A helical minibinder against the ketosteroid isomerase-like protein FolD

The starting design is a 75-residue minibinder that lays two helices against its target, the ketosteroid isomerase-like protein FolD from Gammaproteobacteria. All structures and binding outcomes described here are computed predictions, not measurements.

Target sequence: MSALIDELKEYYKDFLMQETGSLGALYRENIIFCDPLHRIEGLPALKSYFATMNKGLTQCRFQFDDQSVIGEGSACLSWIMHYRHQSLKGGRSLQLRGCSLLRYTDKIHYHEDFYDMGAMVYEQVPLLGSCIGFIKSRMERN

Starting design: HFPESPEEREARRQRQIRLLKRLIELSEEVIEIYEEFLEMQPPGSGIAKEIRESISFLKWLRRMFKERLAELEAE

Here is the predicted structure of the unmutated complex.
């Protein structure tokens, strides 16, 4: 297993405890980073994006599973993100499942995250049980 | 991983704008449902507290979606 991929996993294990100054050890200066809503080009922009993305989070930890695929110069890492938000003062933990496609040499030059942004809205489901039919019908209609 | 052409960039921008508009609409619908449900709960109850916290989080998400949408529309 690549030492770089192990270092990436360690960075994401406790995402909020990390300094964005250390991203240069993982990512190339000309990194392309994508998620469902963004395409971030360049390490300075990635550092700014991570600083902004962490606003409001009180915990963010990625759990990587054993079903990740790691090949020569590329990897697909499957994960569950466990997070807490300051708006949920009762300490409720939320989860978001996703995966990361990585392309790398000595550093990562492409990183794309895949996940369902709608799932973040849906994670309120325990309080929405009585309304689940309405929500489903609104999402299924054109 | 290749650089985007201007056409690819515009196509991606439009897809992200469409997605954000749908996420904002979804957030607004869920917030409205929760506000109605909150009105049915005893003030100060544990369930009312949980609903208010969920509304606060959903409003934060909606604000983040709106801010990103504005960035894309200004490009």
């Amino acid at each position: 297993m690549s030492a770089l991929i192990d270092e990436l996993k360690e960075y994401y294990k406790d995402f909020l405890m990390q300094e964005t100054g250390s991203l240069g050890a993982l990512y190339r200066e000309n990194i392309i980073f994508c998620d469902p809503l963004h395409r971030i080009e360049g390490l300075p922009a990635l550092k700014s994006y991570f600083a902004t993305m962490n606003k409001g989070l009180t915990q963010c930890r990625f759990q990587f599973d054993d079903q990740s695929v790691i090949g020569e110069g590329s990897a697909c890492l499957s994960w569950i993100m466990h997070y807490r938000h300051q708006s949920l003062k009762g300490g409720r933990s939320l989860q978001l499942r996703g995966c990361s496609l990585l392309r790398y040499t000595d550093k990562i030059h492409y990183h794309e995250d895949f996940y369902d942004m709608g799932a973040m809205v849906y994670e309120q489901v325990p309080l929405l049980g009585s309304c689940i039919g309405f929500i489903k019908s609104r999402m299924e209609r054109n | 991983h290749f650089p985007e052409s201007p056409e690819e960039r515009e196509a991606r921008r439009q897809r992200q704008i469409r997605l954000l508009k749908r996420l904002i609409e979804l957030s607004e619908e869920v917030i409205e449902i929760y506000e109605e449900f909150l009105e049915m709960q005893p003030p100060g109850s544990g369930i009312a507290k949980e609903i208010r916290e969920s509304i606060s989080f959903l409003k934060w998400l909606r604000r983040m979606f709106k801010e990103r949408l504005a960035e894309l529309e200004a490009e």

On the binder's first helix, Q16, L19 and L20 gather around target loop residue L37, while L23, L26 and V30 follow a target helix bearing M117 and V121. The second helix covers the same nonpolar patch with L58, L61 and F65, and sets E53, F57 and W60 against the target segment from H85 to L94. From the binder's N-terminal loop, E4 forms a salt bridge with target R39. Every substitution below is in the binder and is judged against the parent sequence, the best design up to that point.

1. Q16H replaces a glutamine resting on target L37, and W60L a tryptophan lying against target H85. The modelled interaction becomes much weaker. H16 hydrogen-bonds to the backbone of target P36 and L60 still meets H85, but binder E4 loses its salt bridge to target R39. That loss, or the removal of the broad indole ring, may outweigh the new contacts.

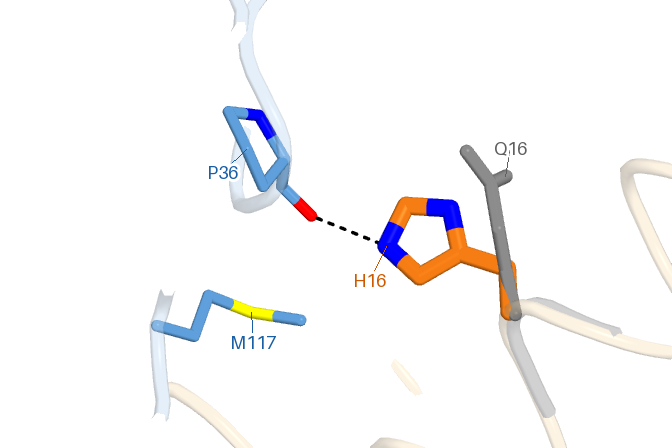
Q16H near target P36 and M117, with the parent laid onto the variant's pose, the old side chain gray, the new one orange and target residues blue. Each close-up shows one of several predicted models, with close polar atoms joined by dashes; the text counts only contacts that most of the models share.

2. This variant combines R12A, E29K and E50M. In the parent sequence, R12 lies against target R39 despite their like charges, E29 grazes target R138, and E50 touches target L127. The predicted interaction is far weaker, with no reliable placement of the binder. A lysine near R138 could be repelled, though its effect cannot be separated from the others.

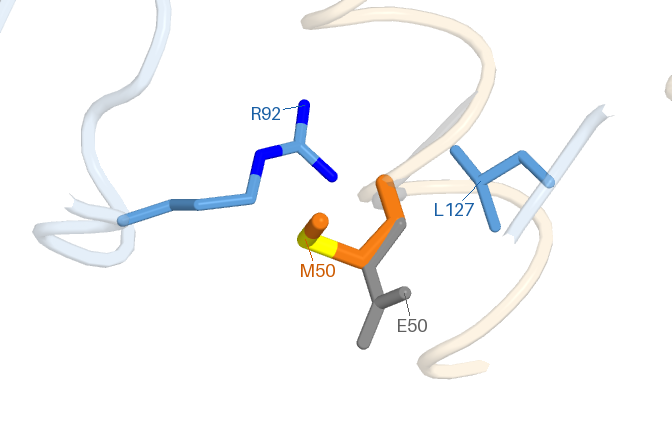
E50M beside target R92 and L127, with the variant laid onto the parent's pose.

3. L20Y enlarges a side chain that meets target L37, while L61A shortens one that covers target M120 and V121. Together they greatly weaken the modelled interaction, and the binder's position becomes uncertain. Crowding at one nonpolar site and a cavity at the other are plausible causes.

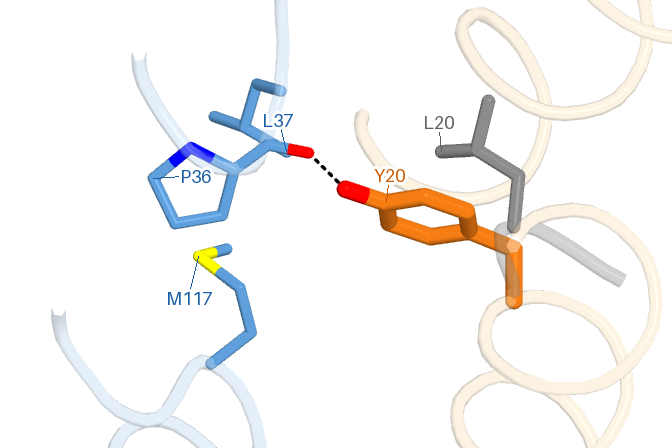
L20Y with target P36, L37 and M117.

4. L20Q puts an amide beside target L37. It comes with E53L, at a glutamate that lies along target L88 and K89 and hydrogen-bonds to the backbone of K89 and G90. A much weaker interaction is computed, without a dependable pose. Glutamine probably suits the nonpolar site poorly, and a leucine side chain cannot bond to the loop backbone.

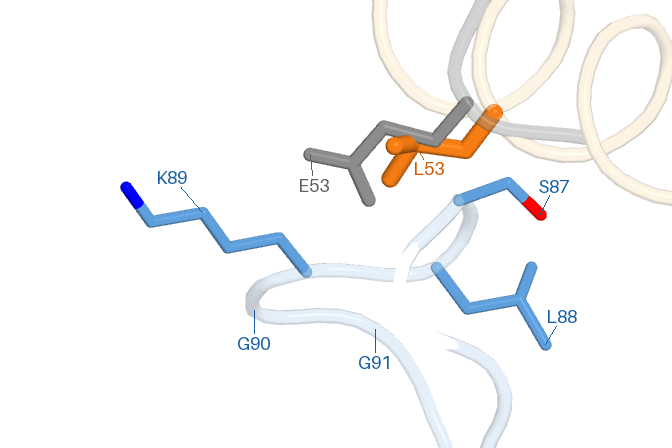
E53L beside the target loop from S87 to G91.

5. E53A trims the same loop-binding glutamate, and L58F enlarges a leucine seated on target V121 and Q124. The modelled interaction weakens. A53 only brushes the loop, and although F58 reaches target V121 and V125, binder V30 loses V121 and binder Y34 loses Q124. The larger ring may be displacing the first helix, adding to the loss at the loop.

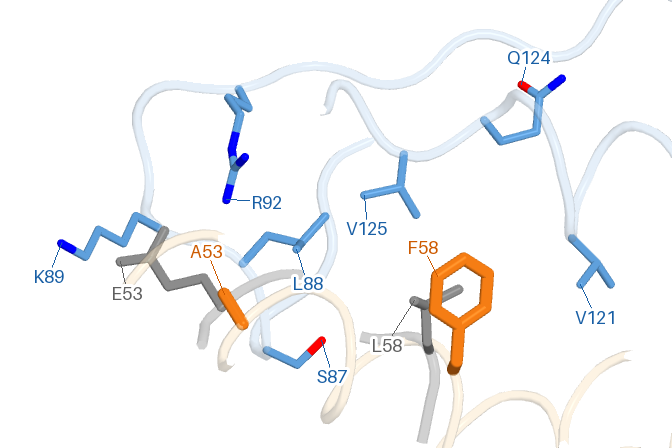
E53A and L58F among target L88, K89, V121, Q124 and V125.

6. S27E lengthens a serine at the fringe of target V121, and L61A removes the leucine over target M120 and V121. The result is a weaker predicted interaction. E27 now rests on V121, but A61 makes no lasting contact, and binder V30 and Y34 again part from target V121 and Q124. A charged side chain nearby seems a poor replacement for leucine packing.

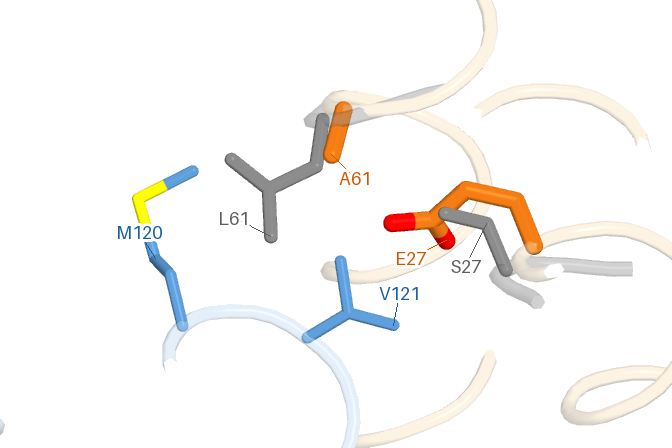
L61A and S27E with target M120 and V121.

7. H1Q, R12E and Y34L are made together. H1 skims target I32 and H109, R12 adjoins target R39, and Y34 touches target Q124 and L128 while bonding to the Q124 backbone. In the model, the interaction is far weaker and no trustworthy pose emerges. Placing an acid near R39 looks attractive electrostatically, but any benefit is evidently too small to carry this combination.

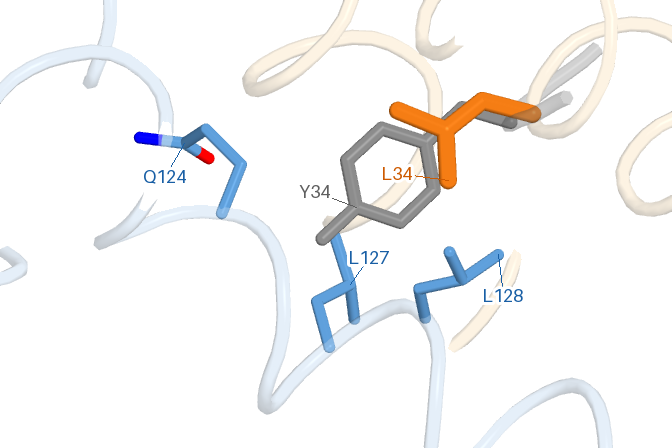
Y34L near target Q124, L127 and L128.

8. P3N changes a proline in glancing contact with target R39. Its partner, R68Y, replaces an arginine that bonds to the backbone of target L37 and leans on H38. The computed interaction weakens sharply, leaving the pose unresolved. A rigid tyrosine probably cannot copy arginine's approach to the backbone, and losing proline may also loosen the binder's loop.

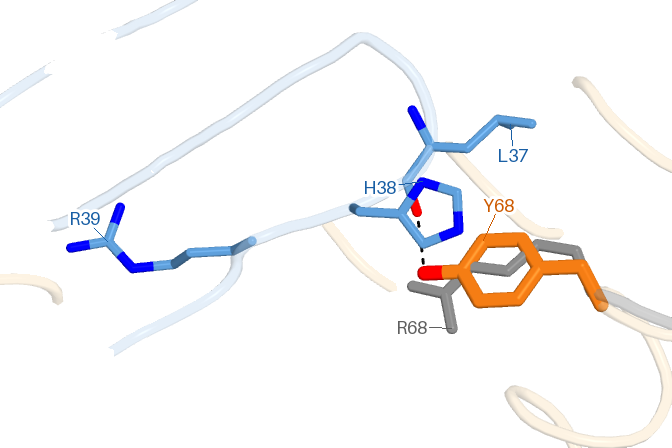
R68Y beside target L37, H38 and R39.

9. H1S alters the terminal residue near target I32 and H109, and S54T adds a methyl group to a serine that hydrogen-bonds to target R92 and Q124. The modelled interaction gets stronger, and both substitutions enter the parent sequence. S1 remains peripheral and T54 keeps only the bond to R92, so the contacts do not explain the gain.

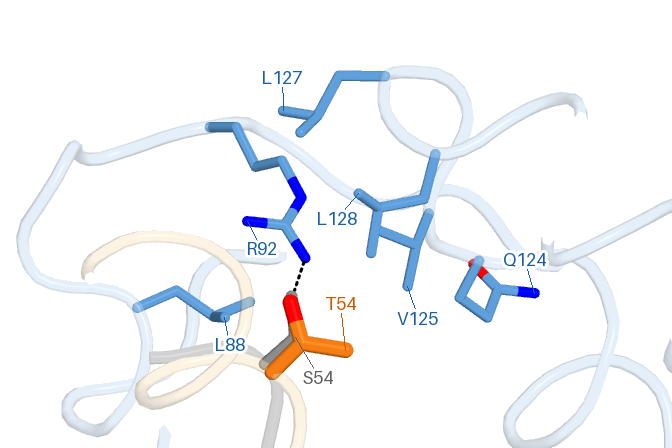
S54T with target L88, R92, Q124 and their neighbors.

10. V30A shrinks a residue touching target V121, F37V shrinks one touching target C131 and F134, and M40E adds charge at a position with no stable target contact. The predicted interaction is essentially unchanged, and the parent sequence is kept. A30 only grazes target V121 and Y122, and V37 falls out of contact, suggesting that the original packing here is dispensable.

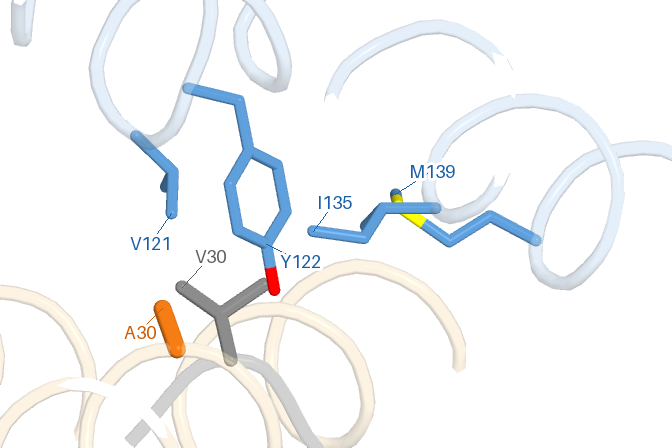
V30A with target V121, Y122, I135 and M139.

11. E4V removes the acid paired with target R39, while Y34F takes the hydroxyl from a tyrosine that now rests on target V125. This pair makes the modelled interaction much weaker, and the binder cannot be placed with confidence. The lost salt bridge is the likelier cause, since Y34 makes no hydrogen bond to the target in this parent.

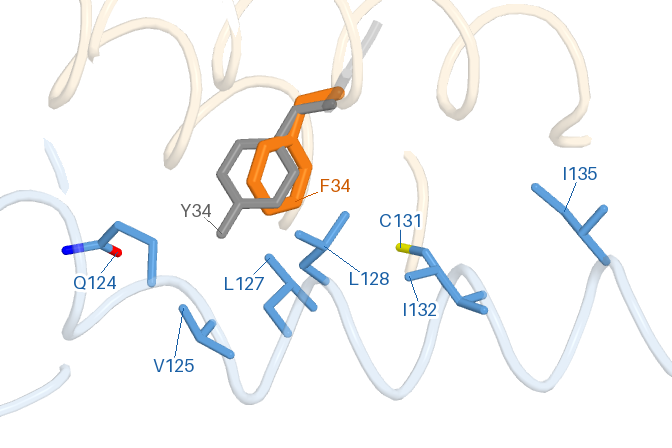
Y34F among target Q124, V125, L128 and nearby residues.

12. E4D shortens the partner of target R39 but preserves its charge, and L61G deletes the side chain lying on target M120. The computed interaction is far weaker, with no settled pose. Glycine both removes packing and tends to destabilize a helix, so this result cannot show whether aspartate alone would serve at position 4.

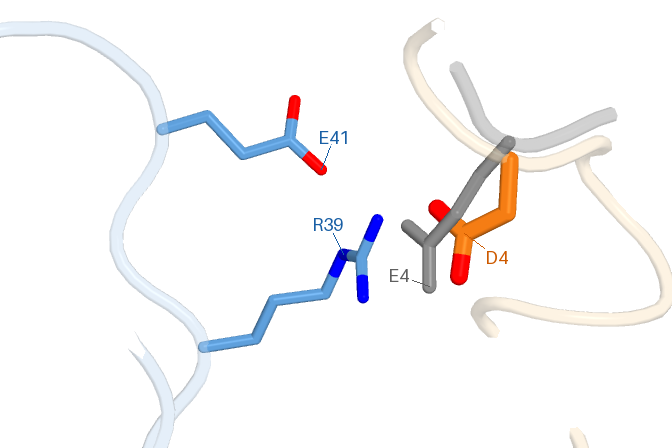
E4D with target R39 and E41.

13. F2N replaces a phenylalanine whose ring meets target R103 and Y110 and whose backbone bonds to target R39. L20P accompanies it, opposite target L37. A large weakening of the predicted interaction follows. P20 still touches L37, but N2 disengages, and binder E4 and R12 stop packing against target R39. Proline may distort the first helix and shift the loop before it.

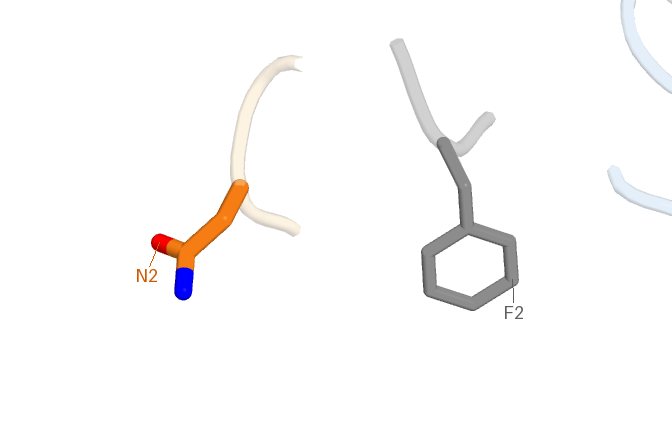
F2N, with the parent laid onto the variant's pose.

14. F2E puts an acid in place of the ring on target R103 and Y110, and Y34N puts a small amide in place of the ring on target V125. The modelled interaction strengthens, making this variant the parent sequence. E2 merely brushes target R39. N34 bonds to the backbone of target Q124 and touches P126, while binder V30 and F37 gain contact with Q124 and P126, respectively. The shorter residue may let the helix settle closer, although neither substitution is tested alone.

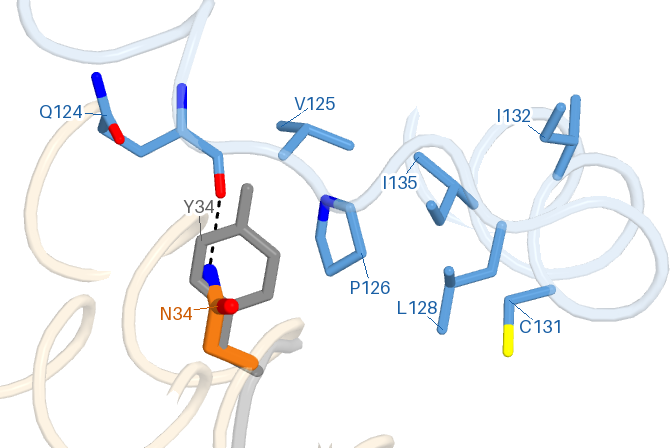
Y34N with target Q124, V125, P126 and surrounding residues.

15. L20A trims the leucine on target L37, while M40E and I51L change residues with no persistent target contact. The prediction is a stronger interaction, and all three are carried forward. L51 reaches target P126, E40 stays clear of the target, and A20 withdraws to the edge of L37, against which binder R68 now packs. The gain may come from covering P126, or from the room left by a small, helix-favoring alanine.

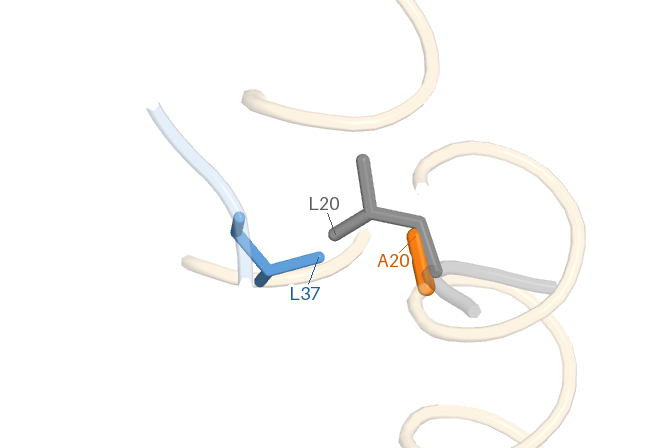
L20A beside target L37.

16. E2F, I33V and N34L are combined. E2 lightly touches target R39, I33 skims target V125, P126 and F134, and N34 engages target P126 and the Q124 backbone. The modelled interaction holds about level, so the parent sequence stays. F2 recovers its contacts with target R39, R103 and Y110, V33 grazes target I135, and L34 gives up the hydrogen bond and lies on target L128. Gains and losses may cancel.

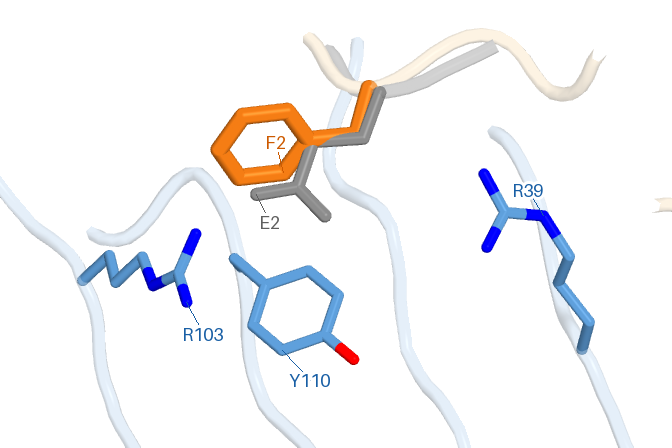
E2F with target R39, R103 and Y110.

17. E2Q neutralizes the residue bordering target R39, and E53Y replaces the glutamate bonded to the backbone of target K89 and G90. Predicted strength hardly moves, and neither is adopted. Q2 stays marginal, Y53 lies along target L88 and K89 without the hydrogen bonds, and binder F57 gains target S87. Broad aromatic packing appears able to make up for the polar contacts.

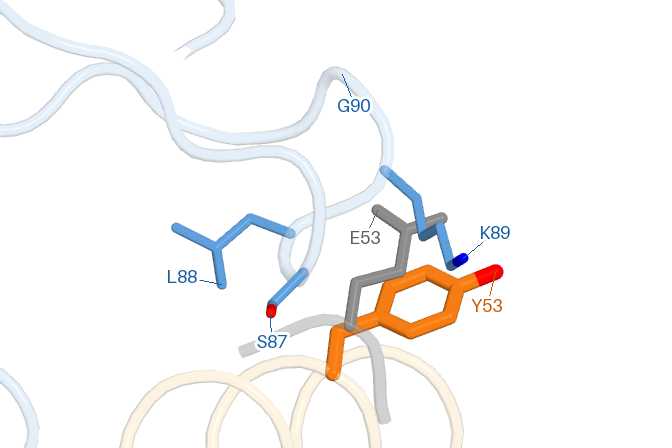
E53Y beside target S87, L88, K89 and G90.

18. E53H changes that glutamate on the target's L88 to G90 loop, and L61P changes the leucine on target M120. The computed interaction gets weaker. H53 retains only target K89, P61 meets target V121, and binder F65 loses target M117, although binder F57 and W60 find additional partners. Proline probably disturbs the second helix, and the reduced hold on the loop may contribute.

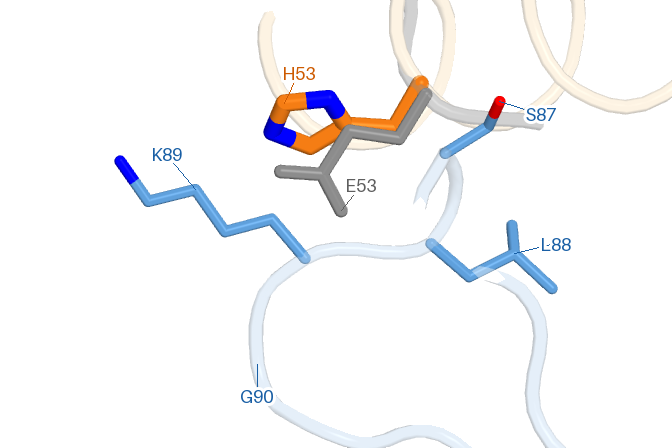
E53H beside target S87, L88, K89 and G90.

The best design is variant 15, which carries H1S, F2E, L20A, Y34N, M40E, I51L and S54T. Its modelled interaction is far stronger than that of the starting design, and its interface is predicted with confidence.

Final design: SEPESPEEREARRQRQIRLAKRLIELSEEVIEINEEFLEEQPPGSGIAKELRETISFLKWLRRMFKERLAELEAE

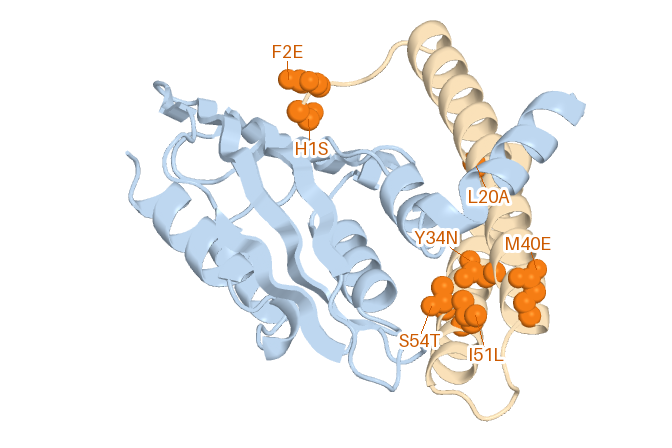
The final complex, with the target pale blue, the binder pale orange and side chains that differ from the start as orange spheres.

The predictions favor a nonpolar face, made of binder L19, L23, L26, L58, L61 and F65, over target L37 and the helix from M117 to Y122. Beside it, binder F57 and W60 meet target H85, and binder F37 and L51 cover target P126. Polar residues flank this core: glutamate at binder position 4 for target R39, arginine at 68 for the L37 backbone, threonine at 54 for R92, and asparagine at 34 for the Q124 backbone, though that last bond appears replaceable. Binder position 53 seems to accept glutamate or tyrosine, position 20 suits alanine, and position 2 tolerates varied side chains.

Because the substitutions come in groups, these preferences remain inferences. The predictions argue against proline or glycine at the helical sites tested, a bulky aromatic or polar residue at binder position 20, a larger ring in place of L58, and giving up binder E4, R12, L61 or R68.